# Designing a minibinder for a RiboL-PSP-HEPN domain-containing protein

The target is a RiboL-PSP-HEPN domain-containing protein from a Candidatus Woesearchaeota archaeon.

Target sequence: MVDKEYIESIKKKYLDISELAKKEGITTDEIIEKQNDNDHKLAEKRGYILNRLTEFEHLLNTIITNYFASKKDEFYNLILGKEFFTLHQKIRLFGELQLHKNEHFENKLKGLTGLMHDLKEMRNLVAHGTKAHGMEPRVSYVGKKSKALDDEFMNDFNEKFETVFLALNELNQYLVMSDR

Starting binder: MSERTLEFARRFLPDKSPFERERWAQSLENALLLSAEQRERNREGAIEIIGEEDADEIFDFVDEEAAR

Predicted complex (target, then binder):
């Protein structure tokens, strides 16, 4: 038995492709071929972004652990490693740390949590977004317009990630070495 | 993570626990996510906060690993 919802989803996909073909001035076959190519590109971009943001969260966990805990293994794994302790909450906790009293870090940490929240939103989009049609790899997330993972998006991600990751690497070295 | 990085961490941080060394060693491996230019900026920042001798030892190791 053919599901009516499945039929309607196919009709919507065809309409979307047809509208995109008209807009771009190319055939529907060319648009379909582009979407297949975008599948590979999307997978690569998801992997690139999610791998980096996984390491961002791990580094954030390490910093929070090094700042607070004497039982570091237990704190890292039993508290920060649990699903109830979200990336959002870790960023908020980081913002509460008394690192601004350190003269060296005062300027380096300025605005850093804002960038971290931006990276978190990019992770949510990339991890949870579903494929959308377009000339570039594109994702759609509930309650938001679809977003192209184009050069502008990727450059913005890279700039934010590098700014945050450099600052956190420096901070982690400080915390580890000052406790040596 | 490579055994070379773990051996470096054991030598550089002899007073840390195995867990602490592993987390720190992973952060060095992750520096390979950065370009050579970004690693150099990271070295310059580290010099200011942990001293040139320690920072150079760390980032010489990281740059050597990046060249493999």
């Amino acid at each position: 038995m053919v599901d009516k919802e499945y039929i309607e989803s196919i009709k919507k996909k065809y309409l979307d492709i047809s509208e995109l073909a008209k807009k771009e001035g190319i055939t529907t076959d060319e648009i379909i071929e582009k979407q297949n190519d975008n599948d590979h590109k999307l997978a690569e971009k998801r992997g690139y972004i999610l791998n980096r943001l996984t390491e961002f969260e791990h580094l954030l966990n390490t910093i929070i652990t090094n700042y607070f805990a004497s039982k570091k293994d237990e704190f890292y794994n039993l508290i920060l490693g649990k699903e109830f302790f979200t990336l959002h909450q870790k960023i908020r906790l980081f913002g509460e740390l008394q690192l601004h009293k350190n003269e060296h870090f005062e300027n380096k940490l300025k605005g850093l949590t804002g960038l971290m929240h931006d990276l978190k939103e990019m992770r949510n989009l990339v991890a949870h977004g579903t494929k959308a049609h377009g000339m570039e790899p594109r994702v759609s997330y509930v309650g938001k317009k679809s977003k192209a993972l184009d050069d502008e998006f990727m450059n913005d991600f890279n700039e934010k990630f590098e700014t945050v990751f450099l600052a956190l690497n420096e901070l982690n070295q400080y915390l580890v070495m000052s406790d040596r | 993570m490579s055994e070379r990085t773990l051996e470096f961490a054991r030598r550089f941080l002899p007073d840390k626990s195995p867990f602490e060394r592993e987390r720190w060693a992973q952060s060095l491996e992750n520096a390979l996510l950065l370009s050579a230019e970004q690693r150099e900026r990271n070295r310059e920042g580290a010099i200011e906060i942990i001293g040139e001798e320690d920072a150079d030892e760390i980032f010489d190791f990281v740059d050597e690993e990046a060249a493999r």

All structures and binding changes here come from computer predictions rather than laboratory measurements.

## Leu34Ile

Problem: Binder Leu34, in a loop, rests against target Phe165. Can isoleucine stand in?

Solution: The replacement is predicted to weaken binding. Ile34 still meets Phe165, but binder Gln38 and Asn42 lose hydrogen bonds to target Glu162 and Asn169. Branching nearer the backbone may disturb the adjoining helix.

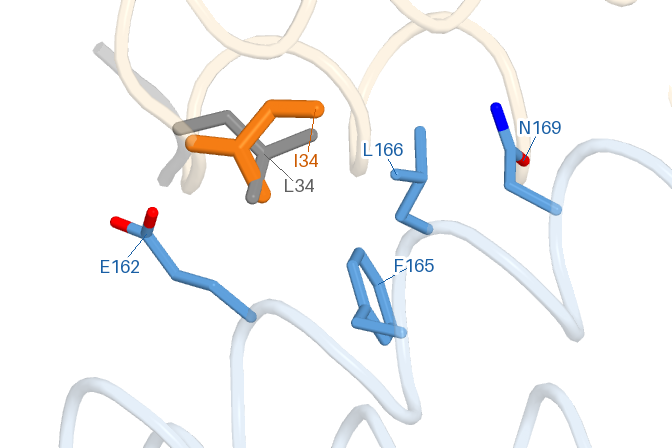
Leu34Ile, with the old side chain gray, the new one orange, and target Glu162, Phe165, Leu166 and Asn169 blue. In every panel, a dashed line is a polar contact in that particular model; the description keeps to bonds found in a majority of the models.

## Leu28Phe

Problem: Binder Leu28, in helix 2, only grazes target Gln173. What would phenylalanine do?

Solution: A much weaker binder is expected. The candidate cannot be placed reliably on the target, perhaps because the ring crowds the binder's own fold.

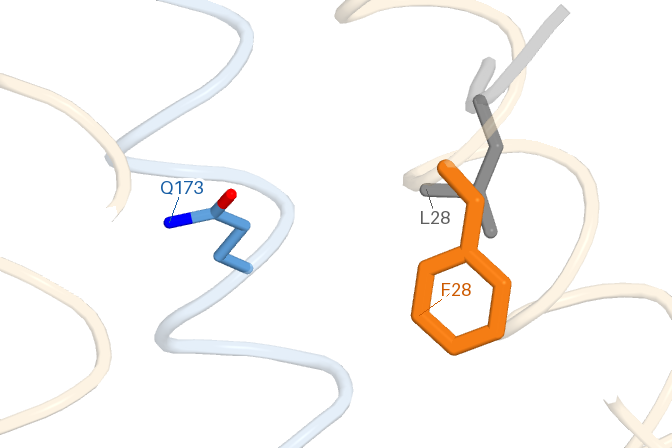
Leu28Phe beside target Gln173.

## Glu20Tyr + Asp54Ser

Problem: Binder Glu20 (helix 2) touches target Lys72, while binder Asp54 (helix 4) touches target Met177 and forms a salt bridge with Arg180. What follows from replacing both acids?

Solution: Predicted binding falls sharply. Tyr20 adds target Asn66 and Val176, but Ser54 loses the salt bridge, and binder Arg23 loses its hydrogen bond to target Tyr76. Either replacement could be responsible.

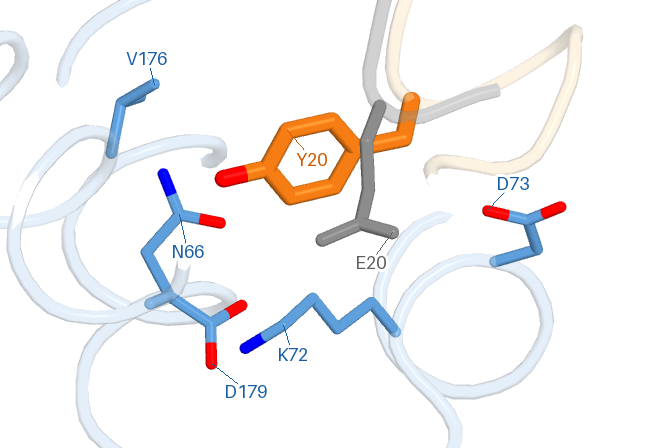
Glu20Tyr with target Asn66, Lys72 and Val176.

## Ile50Leu

Problem: Binder Ile50, in helix 3, lies against target Gln173 and Met177. Does its branching matter?

Solution: Predicted binding is about the same, and the working design stays. Leucine keeps both contacts, suggesting that either aliphatic shape fits.

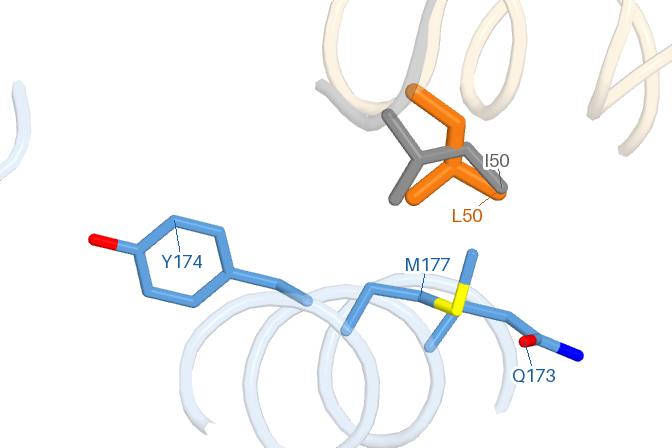
Ile50Leu with target Gln173, Tyr174 and Met177.

## Phe12Val

Problem: Binder Phe12, in helix 1, leans on target Met177. What happens when it shrinks to valine?

Solution: This is predicted to strengthen binding, and the candidate becomes the working design. Val12 keeps Met177, and its backbone hydrogen-bonds to target Arg180. Binder Leu13 and Lys16 also reach Arg180, and binder Ile58 meets Met177. Removing the ring probably lets this region settle closer.

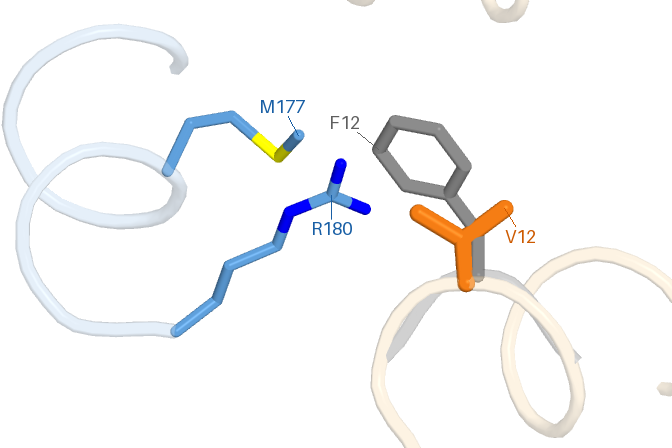
Phe12Val with target Met177 and Arg180.

## Val12Phe + Arg23Lys

Problem: Binder Val12 contacts target Met177 and Arg180, and binder Arg23 (helix 2) lies on target Tyr76. How do phenylalanine and lysine compare?

Solution: This candidate is expected to be a weaker binder. Lys23 keeps Tyr76, but the backbone bond to Arg180 disappears, as does binder Ile58's contact with Met177. That points to the restored ring, though lysine may contribute.

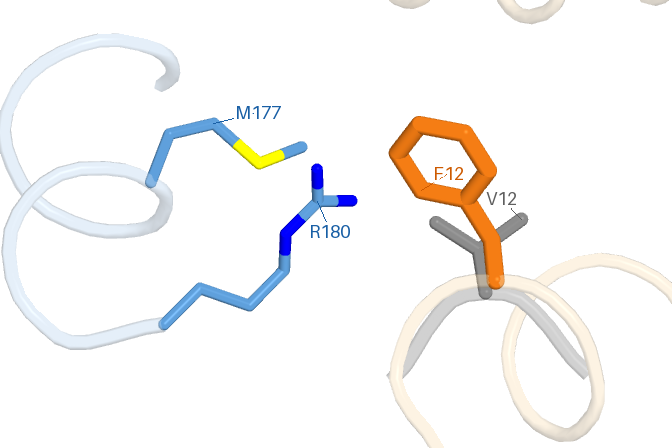
Val12Phe with target Met177 and Arg180.

## Ile49Phe

Problem: Binder Ile49, in helix 3, nestles among target His104, Phe105, Glu170 and Tyr174. Does this largely aromatic patch suit another ring?

Solution: The ring is predicted to weaken binding. Phe49 keeps those partners, but binder Glu48 loses a hydrogen bond to His104, and binder Ile50 leaves target Gln173. The extra bulk may displace its neighbors.

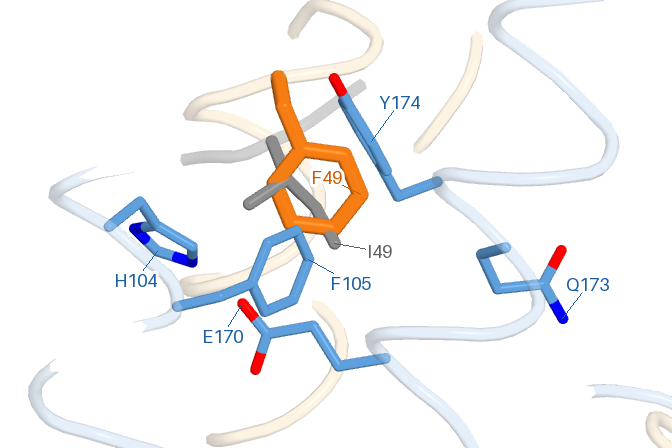
Ile49Phe among target His104, Phe105, Glu170 and Tyr174.

## Lys16Ala

Problem: Binder Lys16, in a loop, touches target Arg180. What does trimming it to alanine do?

Solution: A weaker binder is expected. Ala16 makes no lasting target contact, although binder Glu20 gains a salt bridge with target Lys72. Lysine's long chain probably supplies useful packing despite the like charges.

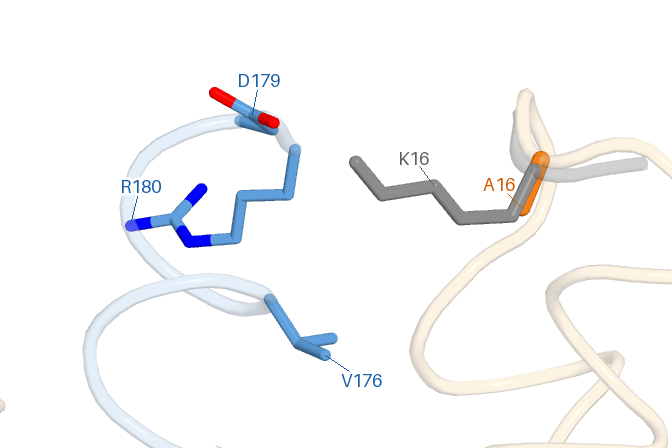
Lys16Ala near target Val176, Asp179 and Arg180.

## Glu48Phe

Problem: Binder Glu48, in helix 3, touches and hydrogen-bonds to target His104. Could phenylalanine partner the histidine instead?

Solution: The replacement is predicted to weaken binding greatly, and no dependable arrangement emerges. Trading a hydrogen-bonding acid for a bulky nonpolar ring may be the cause.

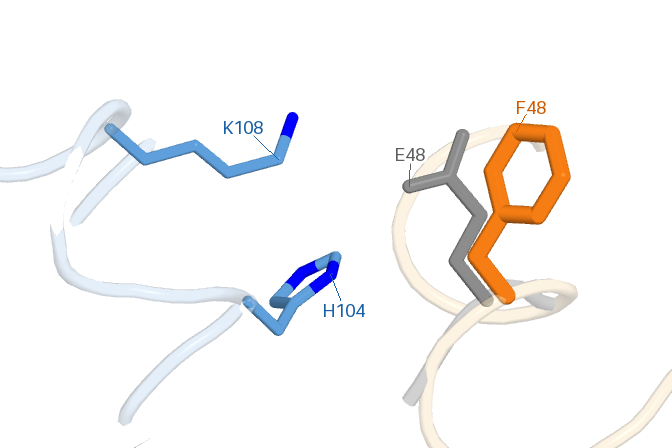
Glu48Phe laid onto the earlier design's pose, near target His104 and Lys108.

## Lys16Ala + Arg23Lys

Problem: Binder Lys16 meets target Arg180, and binder Arg23 meets target Tyr76. What if both are shortened?

Solution: The pair is predicted to weaken binding. Lys23 retains Tyr76, while Ala16 loses contact. Lys16Ala alone fares similarly, so it could account for the result.

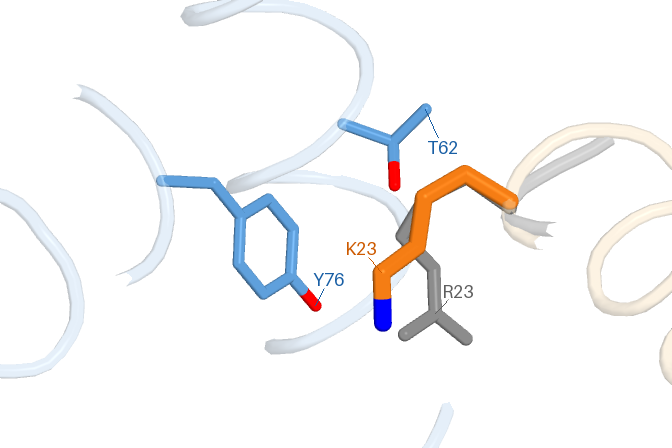
Arg23Lys with target Thr62 and Tyr76.

## Asn30Ser + Gln38Leu

Problem: Binder Asn30 (helix 2) hydrogen-bonds to target Glu55 and touches Phe165, while binder Gln38 (helix 3) rests on target Glu162. How do serine and leucine fare?

Solution: The candidate is expected to be a stronger binder and becomes the working design. Both positions keep their contacts, and binder Asn42 gains a hydrogen bond to target Glu170. Serine may fit more compactly, and leucine may steady its helix, but neither is tested alone.

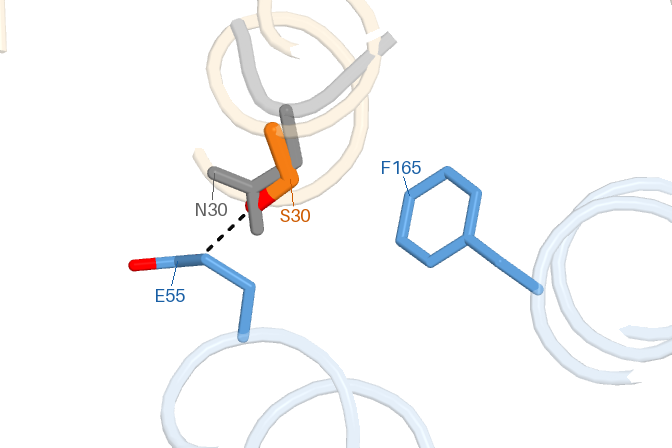
Asn30Ser with target Glu55 and Phe165.

## Leu13Gln

Problem: Binder Leu13, in a loop, sits against target Val176 and Arg180. Can polar glutamine serve here?

Solution: Predicted binding weakens greatly. Gln13 keeps only Val176, binder Val12 loses its bond to Arg180, and binder Leu34 leaves target Leu166. A hydrophobic side chain probably anchors this loop.

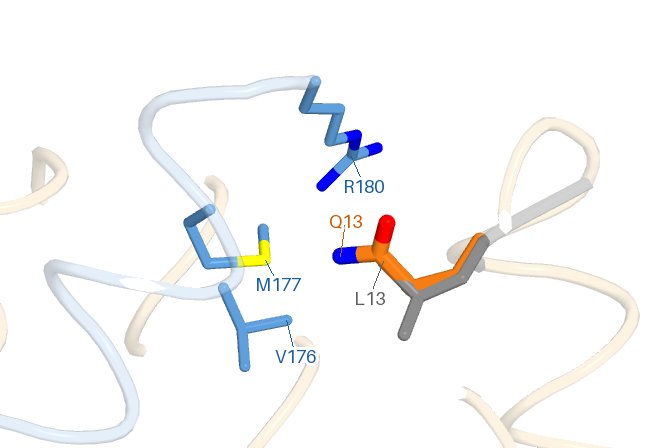
Leu13Gln with target Val176, Met177 and Arg180.

## Leu28Ser

Problem: Binder Leu28 merely brushes target Gln173. Is a small serine enough?

Solution: This is expected to be a far weaker binder, with no reliable placement. Since phenylalanine is also costly, leucine's size and hydrophobicity may support the binder's fold. Its target contacts do not explain the result.

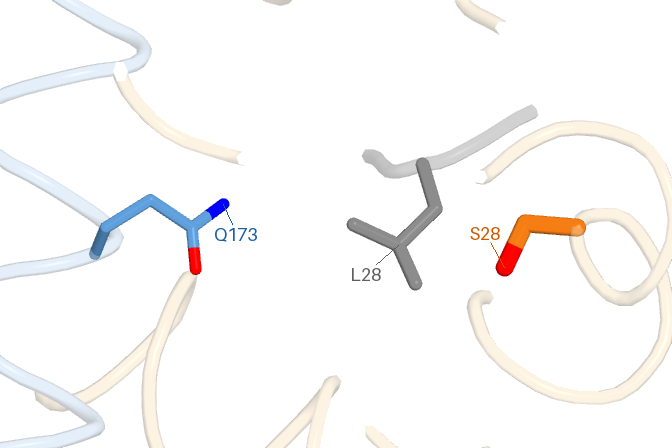
Leu28Ser laid onto the earlier design's pose, beside target Gln173.

## Ser30Arg + Asn42Leu

Problem: Binder Ser30 hydrogen-bonds to target Glu55, and binder Asn42 (helix 3) to target Asn169, Glu170 and the Leu166 backbone. What do arginine and leucine bring?

Solution: Together they are predicted to weaken binding severely, leaving the complex uncertain. Leucine cannot make asparagine's side-chain hydrogen bonds, and arginine may be too large, but their effects cannot be separated.

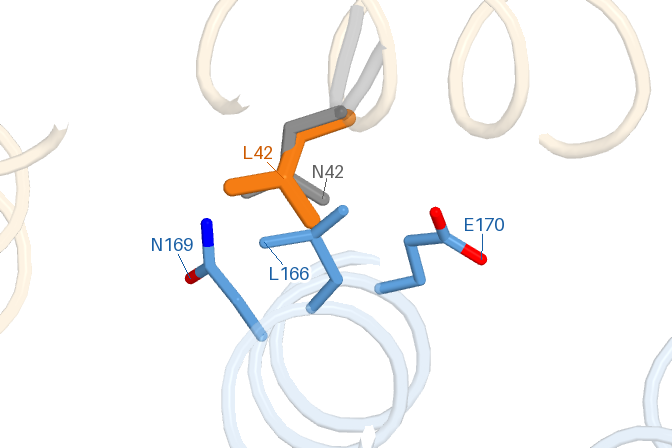
Asn42Leu laid onto the earlier design's pose, with target Leu166, Asn169 and Glu170.

## Val12Ala + Gly45Pro

Problem: Binder Val12 bonds through its backbone to target Arg180, and binder Gly45 (helix 3) skims target Lys108 and Glu170. What changes with alanine and proline?

Solution: A much weaker binder is expected. Neither new residue holds a target contact, and the binder shifts, separating its Leu13 from Arg180. Proline may distort the helix, and alanine may be too small.

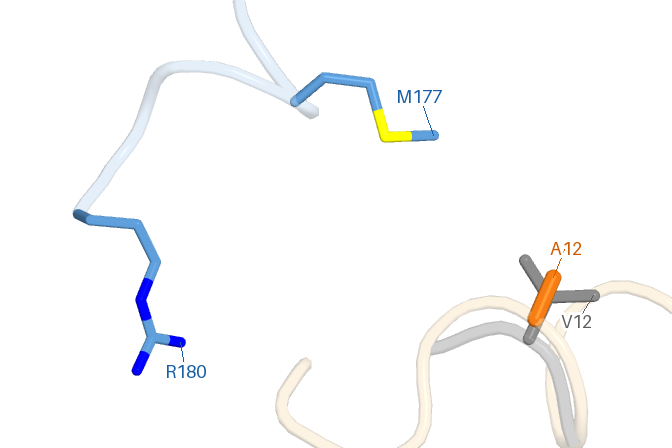
Val12Ala with target Met177 and Arg180.

## Leu13Glu

Problem: Binder Leu13 touches target Val176 and Arg180. Would glutamate pair with that arginine?

Solution: The replacement is predicted to weaken binding drastically, and no trustworthy complex results. As with glutamine, losing hydrophobic packing probably outweighs any polar attraction.

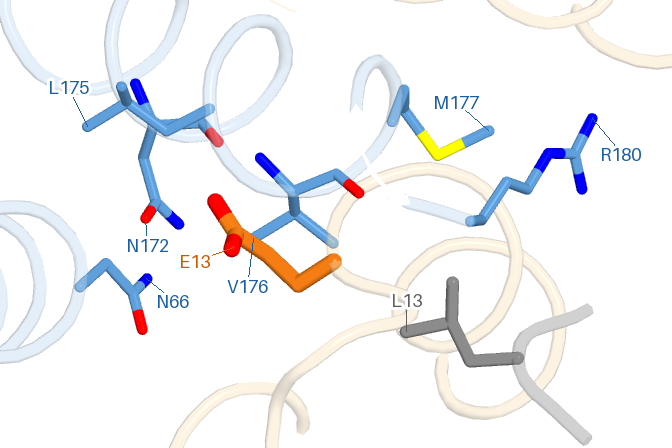
Leu13Glu laid onto the earlier design's pose, near target Val176, Met177 and Arg180.

## Leu34Ile + Leu38Asn

Problem: Binder Leu34 contacts target Phe165 and Leu166, and binder Leu38 contacts target Glu162. How do isoleucine and asparagine behave together?

Solution: Predicted binding is essentially unchanged, so neither is adopted. Ile34 trades Leu166 for Glu162, while Asn38 picks up Leu166. Binder Asn38 and Ser35 hydrogen-bond to Glu162, but binder Asn42 loses its bond to target Glu170. Gains and losses may cancel.

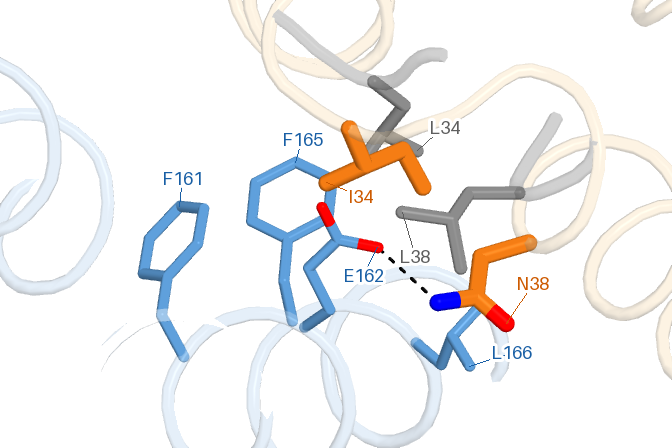
Leu34Ile + Leu38Asn with target Phe161, Glu162, Phe165 and Leu166.

## What this target wants

The best design carries Phe12Val + Asn30Ser + Gln38Leu and is expected to be a far stronger binder than the start.

Final sequence: MSERTLEFARRVLPDKSPFERERWAQSLESALLLSAELRERNREGAIEIIGEEDADEIFDFVDEEAAR

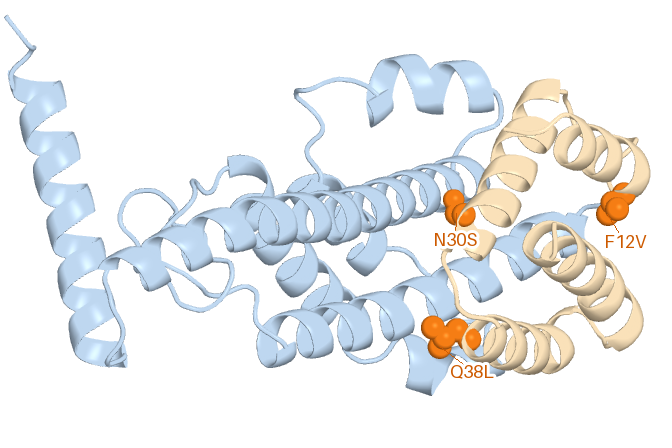
The final complex, with the target pale blue, the binder pale orange and the changed side chains as orange spheres.

Around target Val176, Met177 and Arg180, the predictions favor a binder with valine at 12, hydrophobic leucine at 13 and lysine's reach at 16. Binder Asp54 adds a salt bridge, and position 50 accepts isoleucine or leucine.

Around target Glu55 and the helix from Glu162 to Glu170, they favor binder hydrogen bonds from Ser30 and Asn42, alongside packing from Leu34 and Leu38. Isoleucine at 34 paired with asparagine at 38 does about as well. The target's aromatic patch prefers isoleucine to phenylalanine at binder position 49. Binder Phe19 and Arg23 cover target Tyr76, and binder Trp24 hydrogen-bonds to target Gln173, though none is varied alone.

The predictions disfavor phenylalanine at binder positions 12, 28, 48 and 49, polar replacements for Leu13 or Leu28, and alanine at 16. Proline in helix 3 and the loss of Asn42 or Asp54 also look risky, on the evidence of paired replacements only.